User: What is the target?

Expert: It is 2-amino-4-hydroxy-6-hydroxymethyldihydropteridine pyrophosphokinase from Fibrobacter, a folate biosynthesis enzyme. The site centres on a helix and the loop that follows it. Every structure and outcome here is a computed prediction, not a measurement.

User: The binder is a nanobody, with sequential rather than antibody numbering.

Target: MDSLNRVYIALGSNLPDRSAHLKAGRDMLHRVSAGGWVESPIYETPPVGPEGQGPYFNQVVSFWYDGDPIKLLYYLKGSELILGRKDRGHWNSREVDLDLLFFGREVCEGRPTIPHSQIYNRQFVLVPLCDIAPDWVDPKTNKTVKDLLSDLLAKEEKIPFRVIEGEEP

Starting binder: EVQLVESGGGLVQTGGSLRLSCTASGSISIFDFMGWYRQVPGTQYELVAGIFRDGIAPYEDSVKGRFTISRDNAKNTLYLQMNSLKPEDTGMYYCAGLLEELNLNSWGQGTQVTVSS

A model of the two together, with the target as the first chain:
Amino acid sequence: MDSLNRVYIALGSNLPDRSAHLKAGRDMLHRVSAGGWVESPIYETPPVGPEGQGPYFNQVVSFWYDGDPIKLLYYLKGSELILGRKDRGHWNSREVDLDLLFFGREVCEGRPTIPHSQIYNRQFVLVPLCDIAPDWVDPKTNKTVKDLLSDLLAKEEKIPFRVIEGEEP
Amino acid sequence: EVQLVESGGGLVQTGGSLRLSCTASGSISIFDFMGWYRQVPGTQYELVAGIFRDGIAPYEDSVKGRFTISRDNAKNTLYLQMNSLKPEDTGMYYCAGLLEELNLNSWGQGTQVTVSS
Repeated sequence: MDSLNRVYIALGSNLPDRSAHLKAGRDMLHRVSAGGWVESPIYETPPVGPEGQGPYFNQVVSFWYDGDPIKLLYYLKGSELILGRKDRGHWNSREVDLDLLFFGREVCEGRPTIPHSQIYNRQFVLVPLCDIAPDWVDPKTNKTVKDLLSDLLAKEEKIPFRVIEGEEP
Repeated sequence: EVQLVESGGGLVQTGGSLRLSCTASGSISIFDFMGWYRQVPGTQYELVAGIFRDGIAPYEDSVKGRFTISRDNAKNTLYLQMNSLKPEDTGMYYCAGLLEELNLNSWGQGTQVTVSS
């Protein structure tokens, strides 16, 4: 009862079948979950830029984890590489991103950076995170997730996310 | 695209040592994470060792203390020193690298390691 921490992980995929790729990511995370699994709805973001990725499916999950941040980061990166191995001839694009958002109440600058440095600027993270943990207090800013989302929406136009209810057609 | 080519595999007796090399067609310093994976055909890939850009190098528990991952940025080469080899270490070993900013990754074609009892 020593190293259990509440962790928050963002999942993203922009390569079809995106729902299947997110599920594969969740399956890898279930293998290291020590219980308390919670997942957000899946959201679709609009495409970005002329050379940007296609539209992403985004989701946030949370669970108890028995380990340290480096061990978890190692697992996340290893999982991203494994999940990108389809029978397609080469592996030059990731099929699912797995990003560590929070690791308990830890604040660390470096490897890994915790909380994730881009939480504060990404509606596609804060929206699903707010669905599952609106009252979670960010140890870096001392604000709730709900307040973080409100602060971002005061600076940006709200992105018209679409909730995904099932497998991609 | 950076291509990765593994070498150094072979047949070795239990308790022996091998040093795997993974030579890149470009700079390996671009990768945020590099790792060595192994697979017995028909099974899932197992990540055995990794190294982050800052040099932190985690290991799977089954190889910790026996395997050492390292890199030489000047030679664009990643290494895996494998000591005290066991039959369970037999498999095809792959080098892989992840470049997060450009959403790119690369895998080598593998090198066979066979540990005889």

Does N103R in CDR3 improve the fit?

Expert: No, predicted binding worsens sharply. Binder Asn103 hydrogen-bonds to target Arg94 and packs against it. The variant has no reliable pose, so contacts cannot explain the loss.

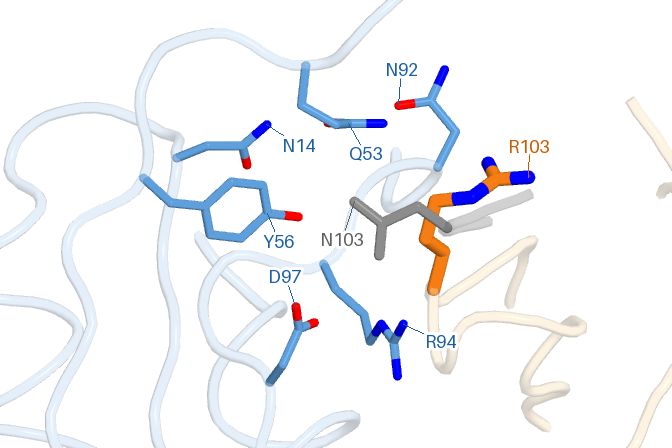
N103R overlaid on the earlier pose near target Tyr56, Arg94 and Asp97, with the old side chain gray, the new one orange and target residues blue. Dashes in these pictures mark polar contacts in a single prediction; some don't hold up in repeat predictions, and the text doesn't count them.

User: How does L104I in CDR3 fare?

Expert: Predicted binding is greatly impaired. Binder Leu104 only grazes target Asn92, yet with isoleucine the model cannot place the binder convincingly. Branching next to the backbone may disturb the loop.

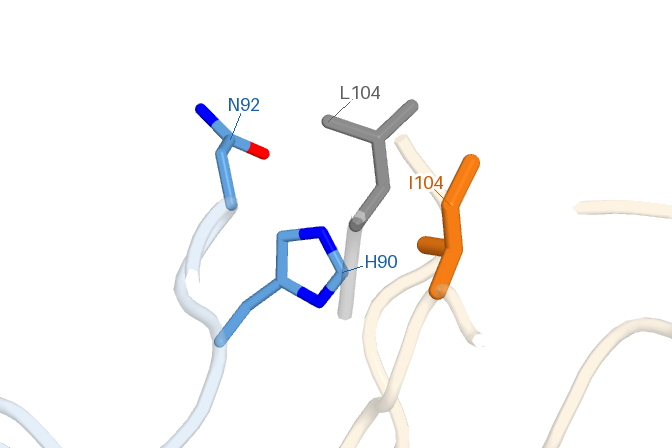
L104I near target His90 and Asn92.

User: Does S106L in CDR3 leave binding unchanged?

Expert: No, predicted binding goes up. Binder Ser106 merely brushes target Trp91, whereas leucine packs against both Trp91 and His90, probably giving those rings a nonpolar partner of suitable size. This variant becomes the current lead.

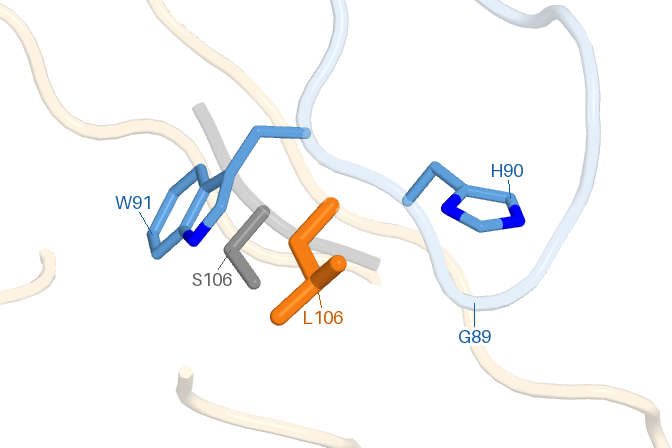
S106L beside target Gly89, His90 and Trp91.

User: True or false: L104A strengthens binding.

Expert: False; predicted binding is essentially unchanged. In the current lead, binder Leu104 rests against target Trp91, and alanine does too, so the longer side chain seems dispensable. Leucine stays.

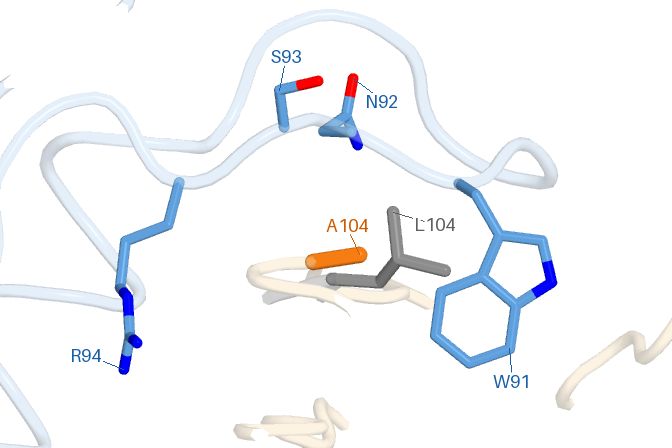
L104A beside target Trp91, Asn92, Ser93 and Arg94.

User: Is F31S in CDR1 a downgrade?

Expert: Yes, a predicted downgrade. Binder Phe31 packs against target Trp91, while serine makes no lasting contact, and binder Ile30 leaves that ring too. A new salt bridge from binder Asp32 to target Arg111 apparently cannot replace the nonpolar packing.

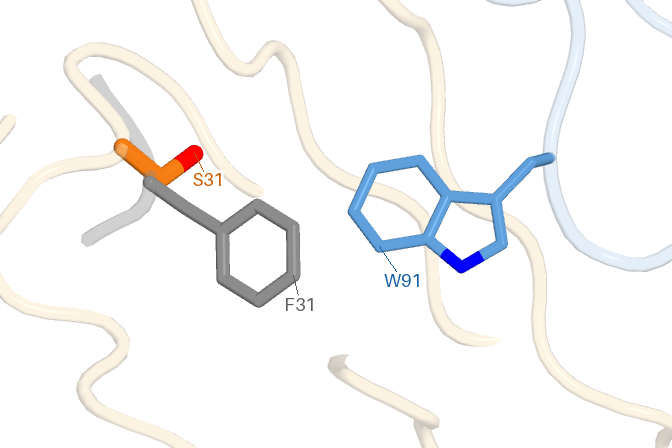
F31S beside target Trp91.

User: Does L98F in CDR3 improve complementarity?

Expert: No, predicted binding is far worse. Binder Leu98 lies against target Lys77 and Leu81 on the helix. Phenylalanine yields no trustworthy pose; its rigid ring may be too bulky there.

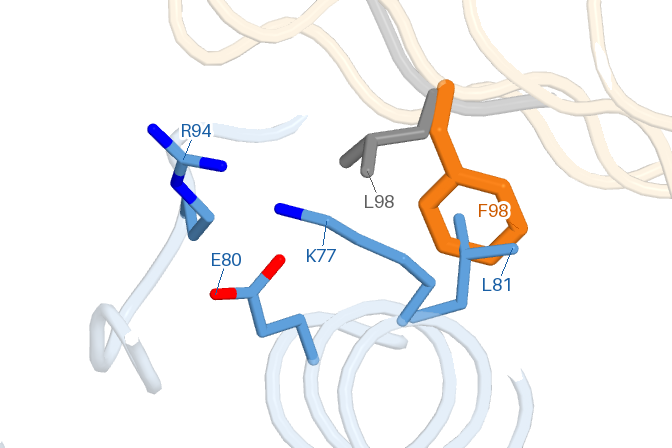
L98F overlaid on the earlier pose near target Lys77, Glu80, Leu81 and Arg94.

User: What is the outcome of P58E in CDR2?

Expert: Predicted binding improves. Binder Pro58 touches only target Tyr74. Glutamate keeps that contact, reaches target Ile70 and Lys71, and forms a salt bridge with the lysine. The backbone of binder Tyr59 also gains a hydrogen bond to that lysine. These gains seem to outweigh the nearby negative charge of target Asp68. The current lead now carries S106L and P58E.

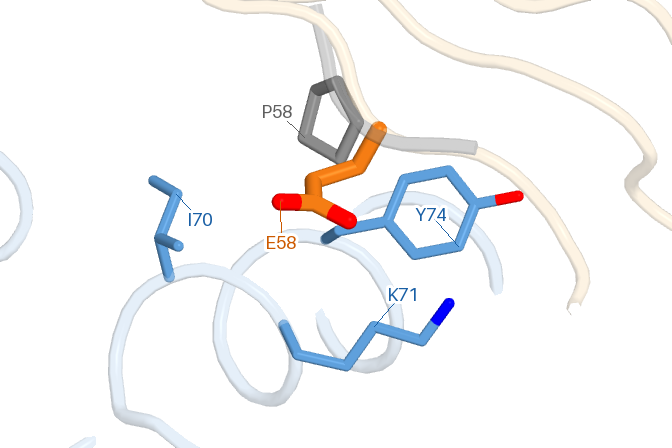
P58E beside target Ile70, Lys71 and Tyr74.

User: On this lead, does N103R leave binding unchanged?

Expert: No, predicted binding rises. Binder Asn103 contacts only target Arg94. Arginine keeps the backbone pairing with it, despite their like charges, and adds hydrogen bonds to target Asn14 and Tyr56 and a salt bridge with target Asp97. The same mutation fares badly in the starting design, so its benefit may depend on the other two steadying the pose. It joins the current lead.

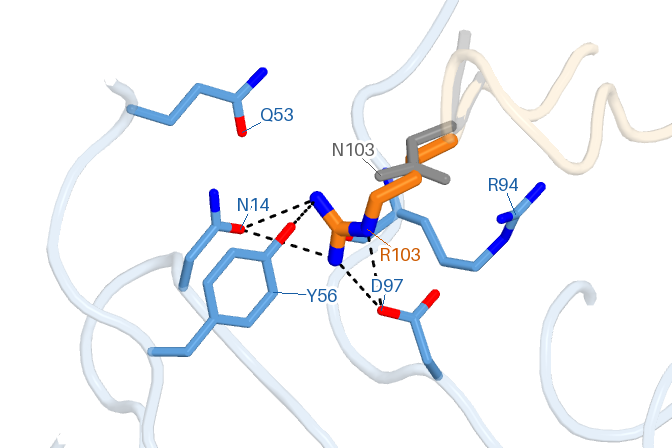
N103R among target Asn14, Gln53, Tyr56, Arg94 and Asp97.

User: True or false: L106W strengthens binding.

Expert: False; predicted binding gets much weaker. Like leucine, tryptophan packs against target His90 and Trp91, but binder Val2, Ile30 and Phe31 all lose contact with Trp91. The larger ring probably disrupts that cluster.

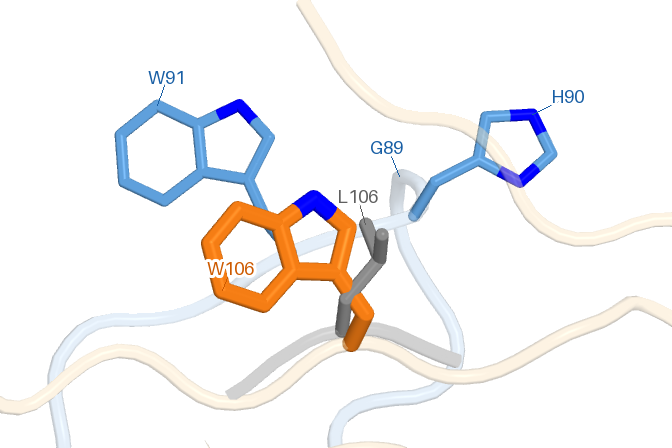
L106W beside target Gly89, His90 and Trp91.

User: Is N105R in CDR3 a step down?

Expert: Yes, the prediction is a step down. Binder Asn105 packs against target Leu81 and hydrogen-bonds to target Arg94 and the backbones of Glu80 and Asn92. Arginine keeps the Leu81 and Glu80 contacts but loses the other two bonds, suggesting that the compact amide better links the target's helix and loop.

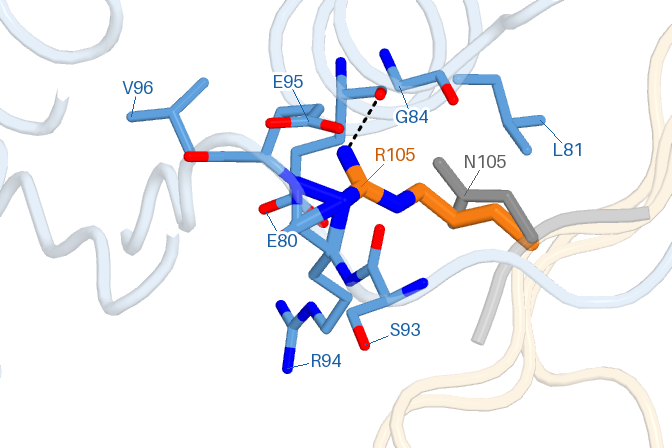
N105R near target Glu80, Leu81 and Arg94.

User: Does A96N in CDR3 improve the fit?

Expert: No, predicted binding falls steeply. Binder Ala96 sits against target Leu81, while asparagine holds no stable contact. The pose shifts, and binder Phe33 loses target Lys77 and Gly78. A larger, polar group seems ill suited to this nonpolar spot.

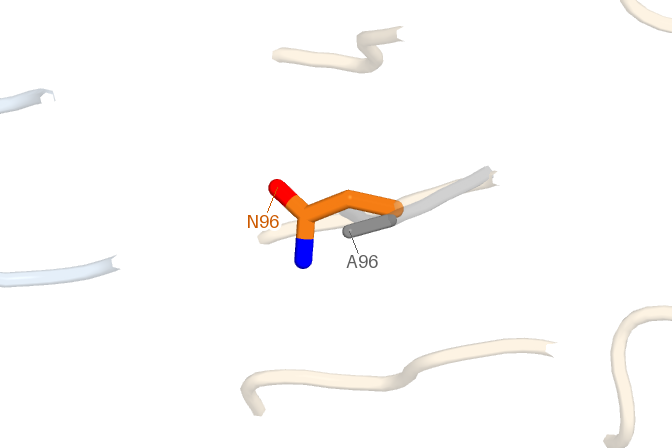
A96N with the earlier binder overlaid on the variant's pose and no target residue close enough to draw.

User: How would you characterise G97N in CDR3?

Expert: Predicted binding is severely impaired. Binder Gly97 skims target Leu81, and asparagine adds only a faint touch on target Trp91. Meanwhile, binder Ile30 loses Trp91, and binder Glu100 loses its backbone hydrogen bond to target Arg94. The loop may need glycine's small size or backbone freedom.

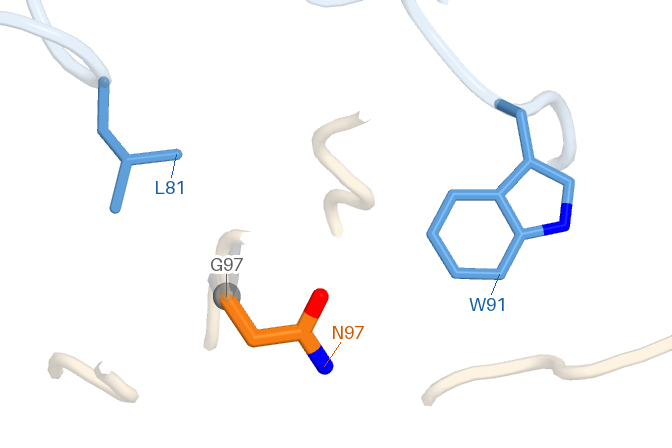
G97N near target Leu81 and Trp91.

User: Does N105H leave binding as it is?

Expert: No, predicted binding goes down. Histidine keeps the backbone pairing with target Asn92 and packs more widely, but lacks asparagine's hydrogen bonds to target Glu80 and Arg94. Binder Ala96 and Leu98 also lose target Leu81. Again, the amide's bonds appear to matter more than added bulk.

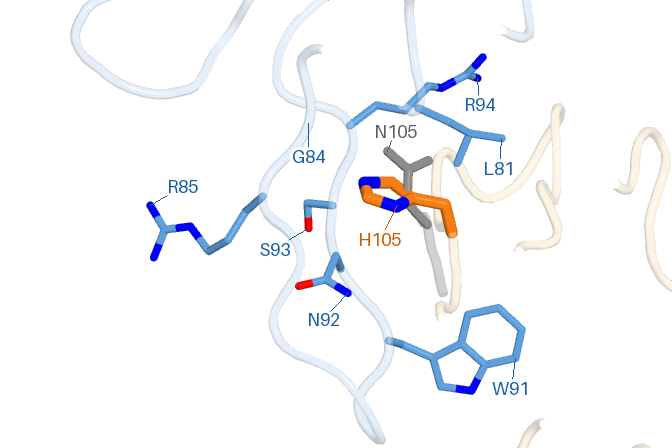
N105H near target Leu81, Gly84, Asn92 and Arg94.

User: True or false: R103D strengthens binding.

Expert: False; predicted binding is far weaker. Aspartate gains a salt bridge with target Arg94 and still bonds to target Tyr56, but loses target Asn14 and turns the attraction to target Asp97 into a like-charge encounter. Binder Leu99 and Glu100 also lose their backbone bonds to target Arg94. Pairing with Asp97 seems the better choice.

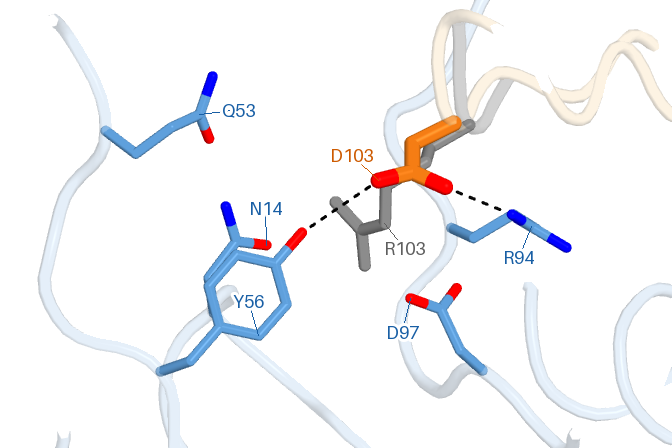
R103D among target Asn14, Gln53, Tyr56, Arg94 and Asp97.

User: Should L99G in CDR3 count as a downgrade?

Expert: Yes, it is predicted to be one. Glycine keeps the backbone hydrogen bond to target Arg94 but gives up leucine's packing against target Trp91. That lost cover, and perhaps a floppier loop, could explain the decline.

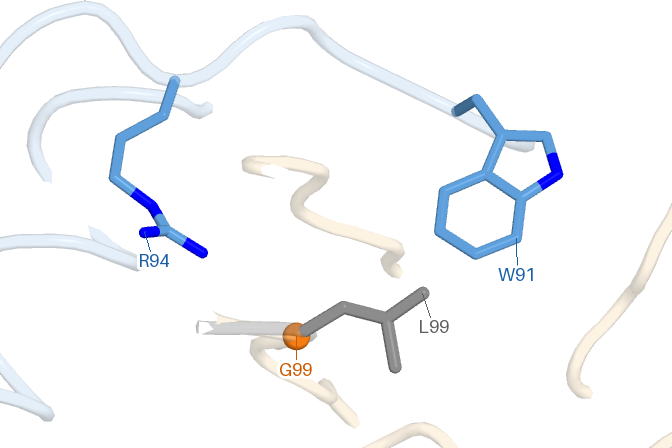
L99G beside target Trp91 and Arg94.

User: Does Y59D in CDR2 improve complementarity?

Expert: No, predicted binding is about the same. Binder Tyr59 bonds to target Lys71 through its backbone, while aspartate loses that bond and only grazes target Tyr74. Neither the ring nor that bond appears essential. The current lead keeps tyrosine.

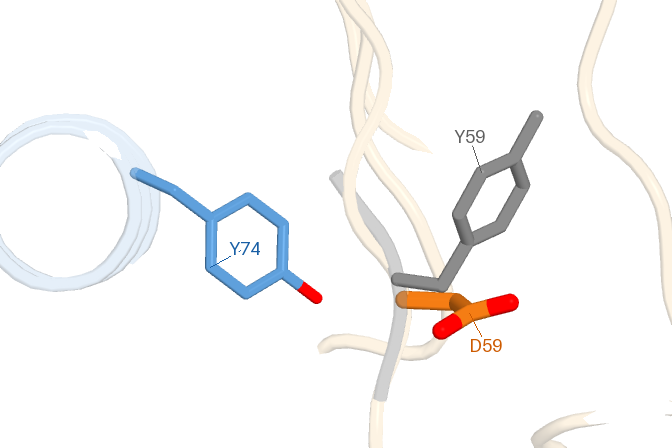
Y59D near target Tyr74.

User: How does A96M fare?

Expert: Predicted binding is heavily impaired. Alanine fits against target Leu81, but methionine gives no dependable pose. Since both a polar and a nonpolar replacement fare badly, size is probably the constraint.

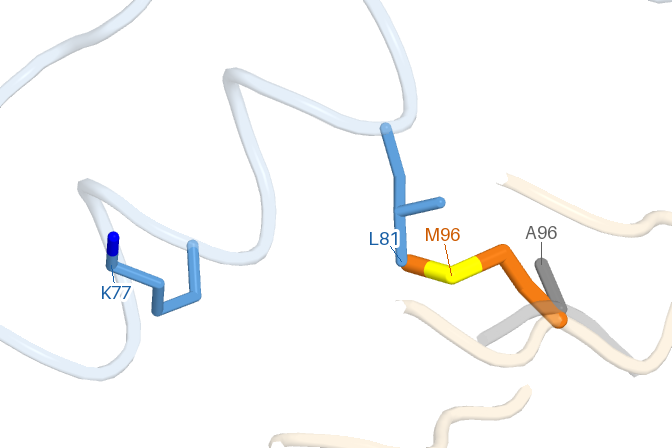
A96M overlaid on the earlier pose near target Lys77 and Leu81.

User: Which design is best overall?

Expert: The one carrying S106L, P58E and N103R. It is predicted to bind far better than the start, with a confidently modelled interface.

Its sequence: EVQLVESGGGLVQTGGSLRLSCTASGSISIFDFMGWYRQVPGTQYELVAGIFRDGIAEYEDSVKGRFTISRDNAKNTLYLQMNSLKPEDTGMYYCAGLLEELRLNLWGQGTQVTVSS

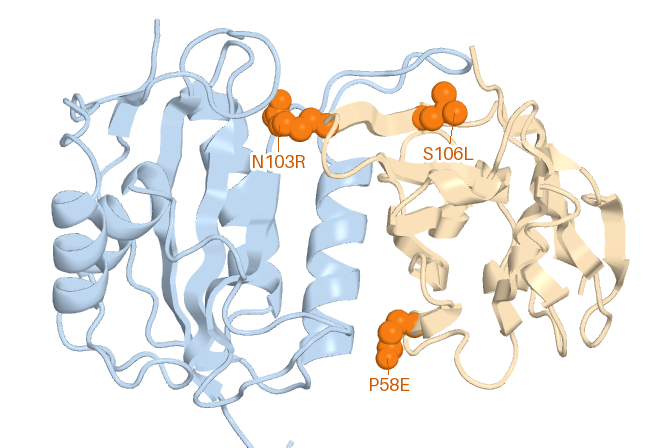
The final complex, with the target pale blue, the binder pale orange and side chains that differ from the start as orange spheres.

User: What does this target want from a binder?

Expert: The predictions favor nonpolar cover for target Trp91, supplied by binder Phe31, Leu99 and Leu106. Around target Leu81, they favor small residues at binder 96 and 97, leucine at 98, and asparagine at 105 for its hydrogen bonds. Binder Phe33, Tyr37 and Phe52 also line the helix, though they are never varied.

Arginine at binder 103 is favored for reaching target Asp97, at least with Leu106 and Glu58 present. Glutamate at binder 58 suits the patch around target Ile70 and Tyr74, although in the final model the salt bridge to target Lys71 comes from binder Asp61. Binder 59 tolerates aspartate, and 104 tolerates alanine.

The predictions argue against extra bulk at binder 96, 97, 98 and 105, tryptophan at 106, trimming 31 or 99, a negative charge at 103 and, at least in the starting design, isoleucine at 104.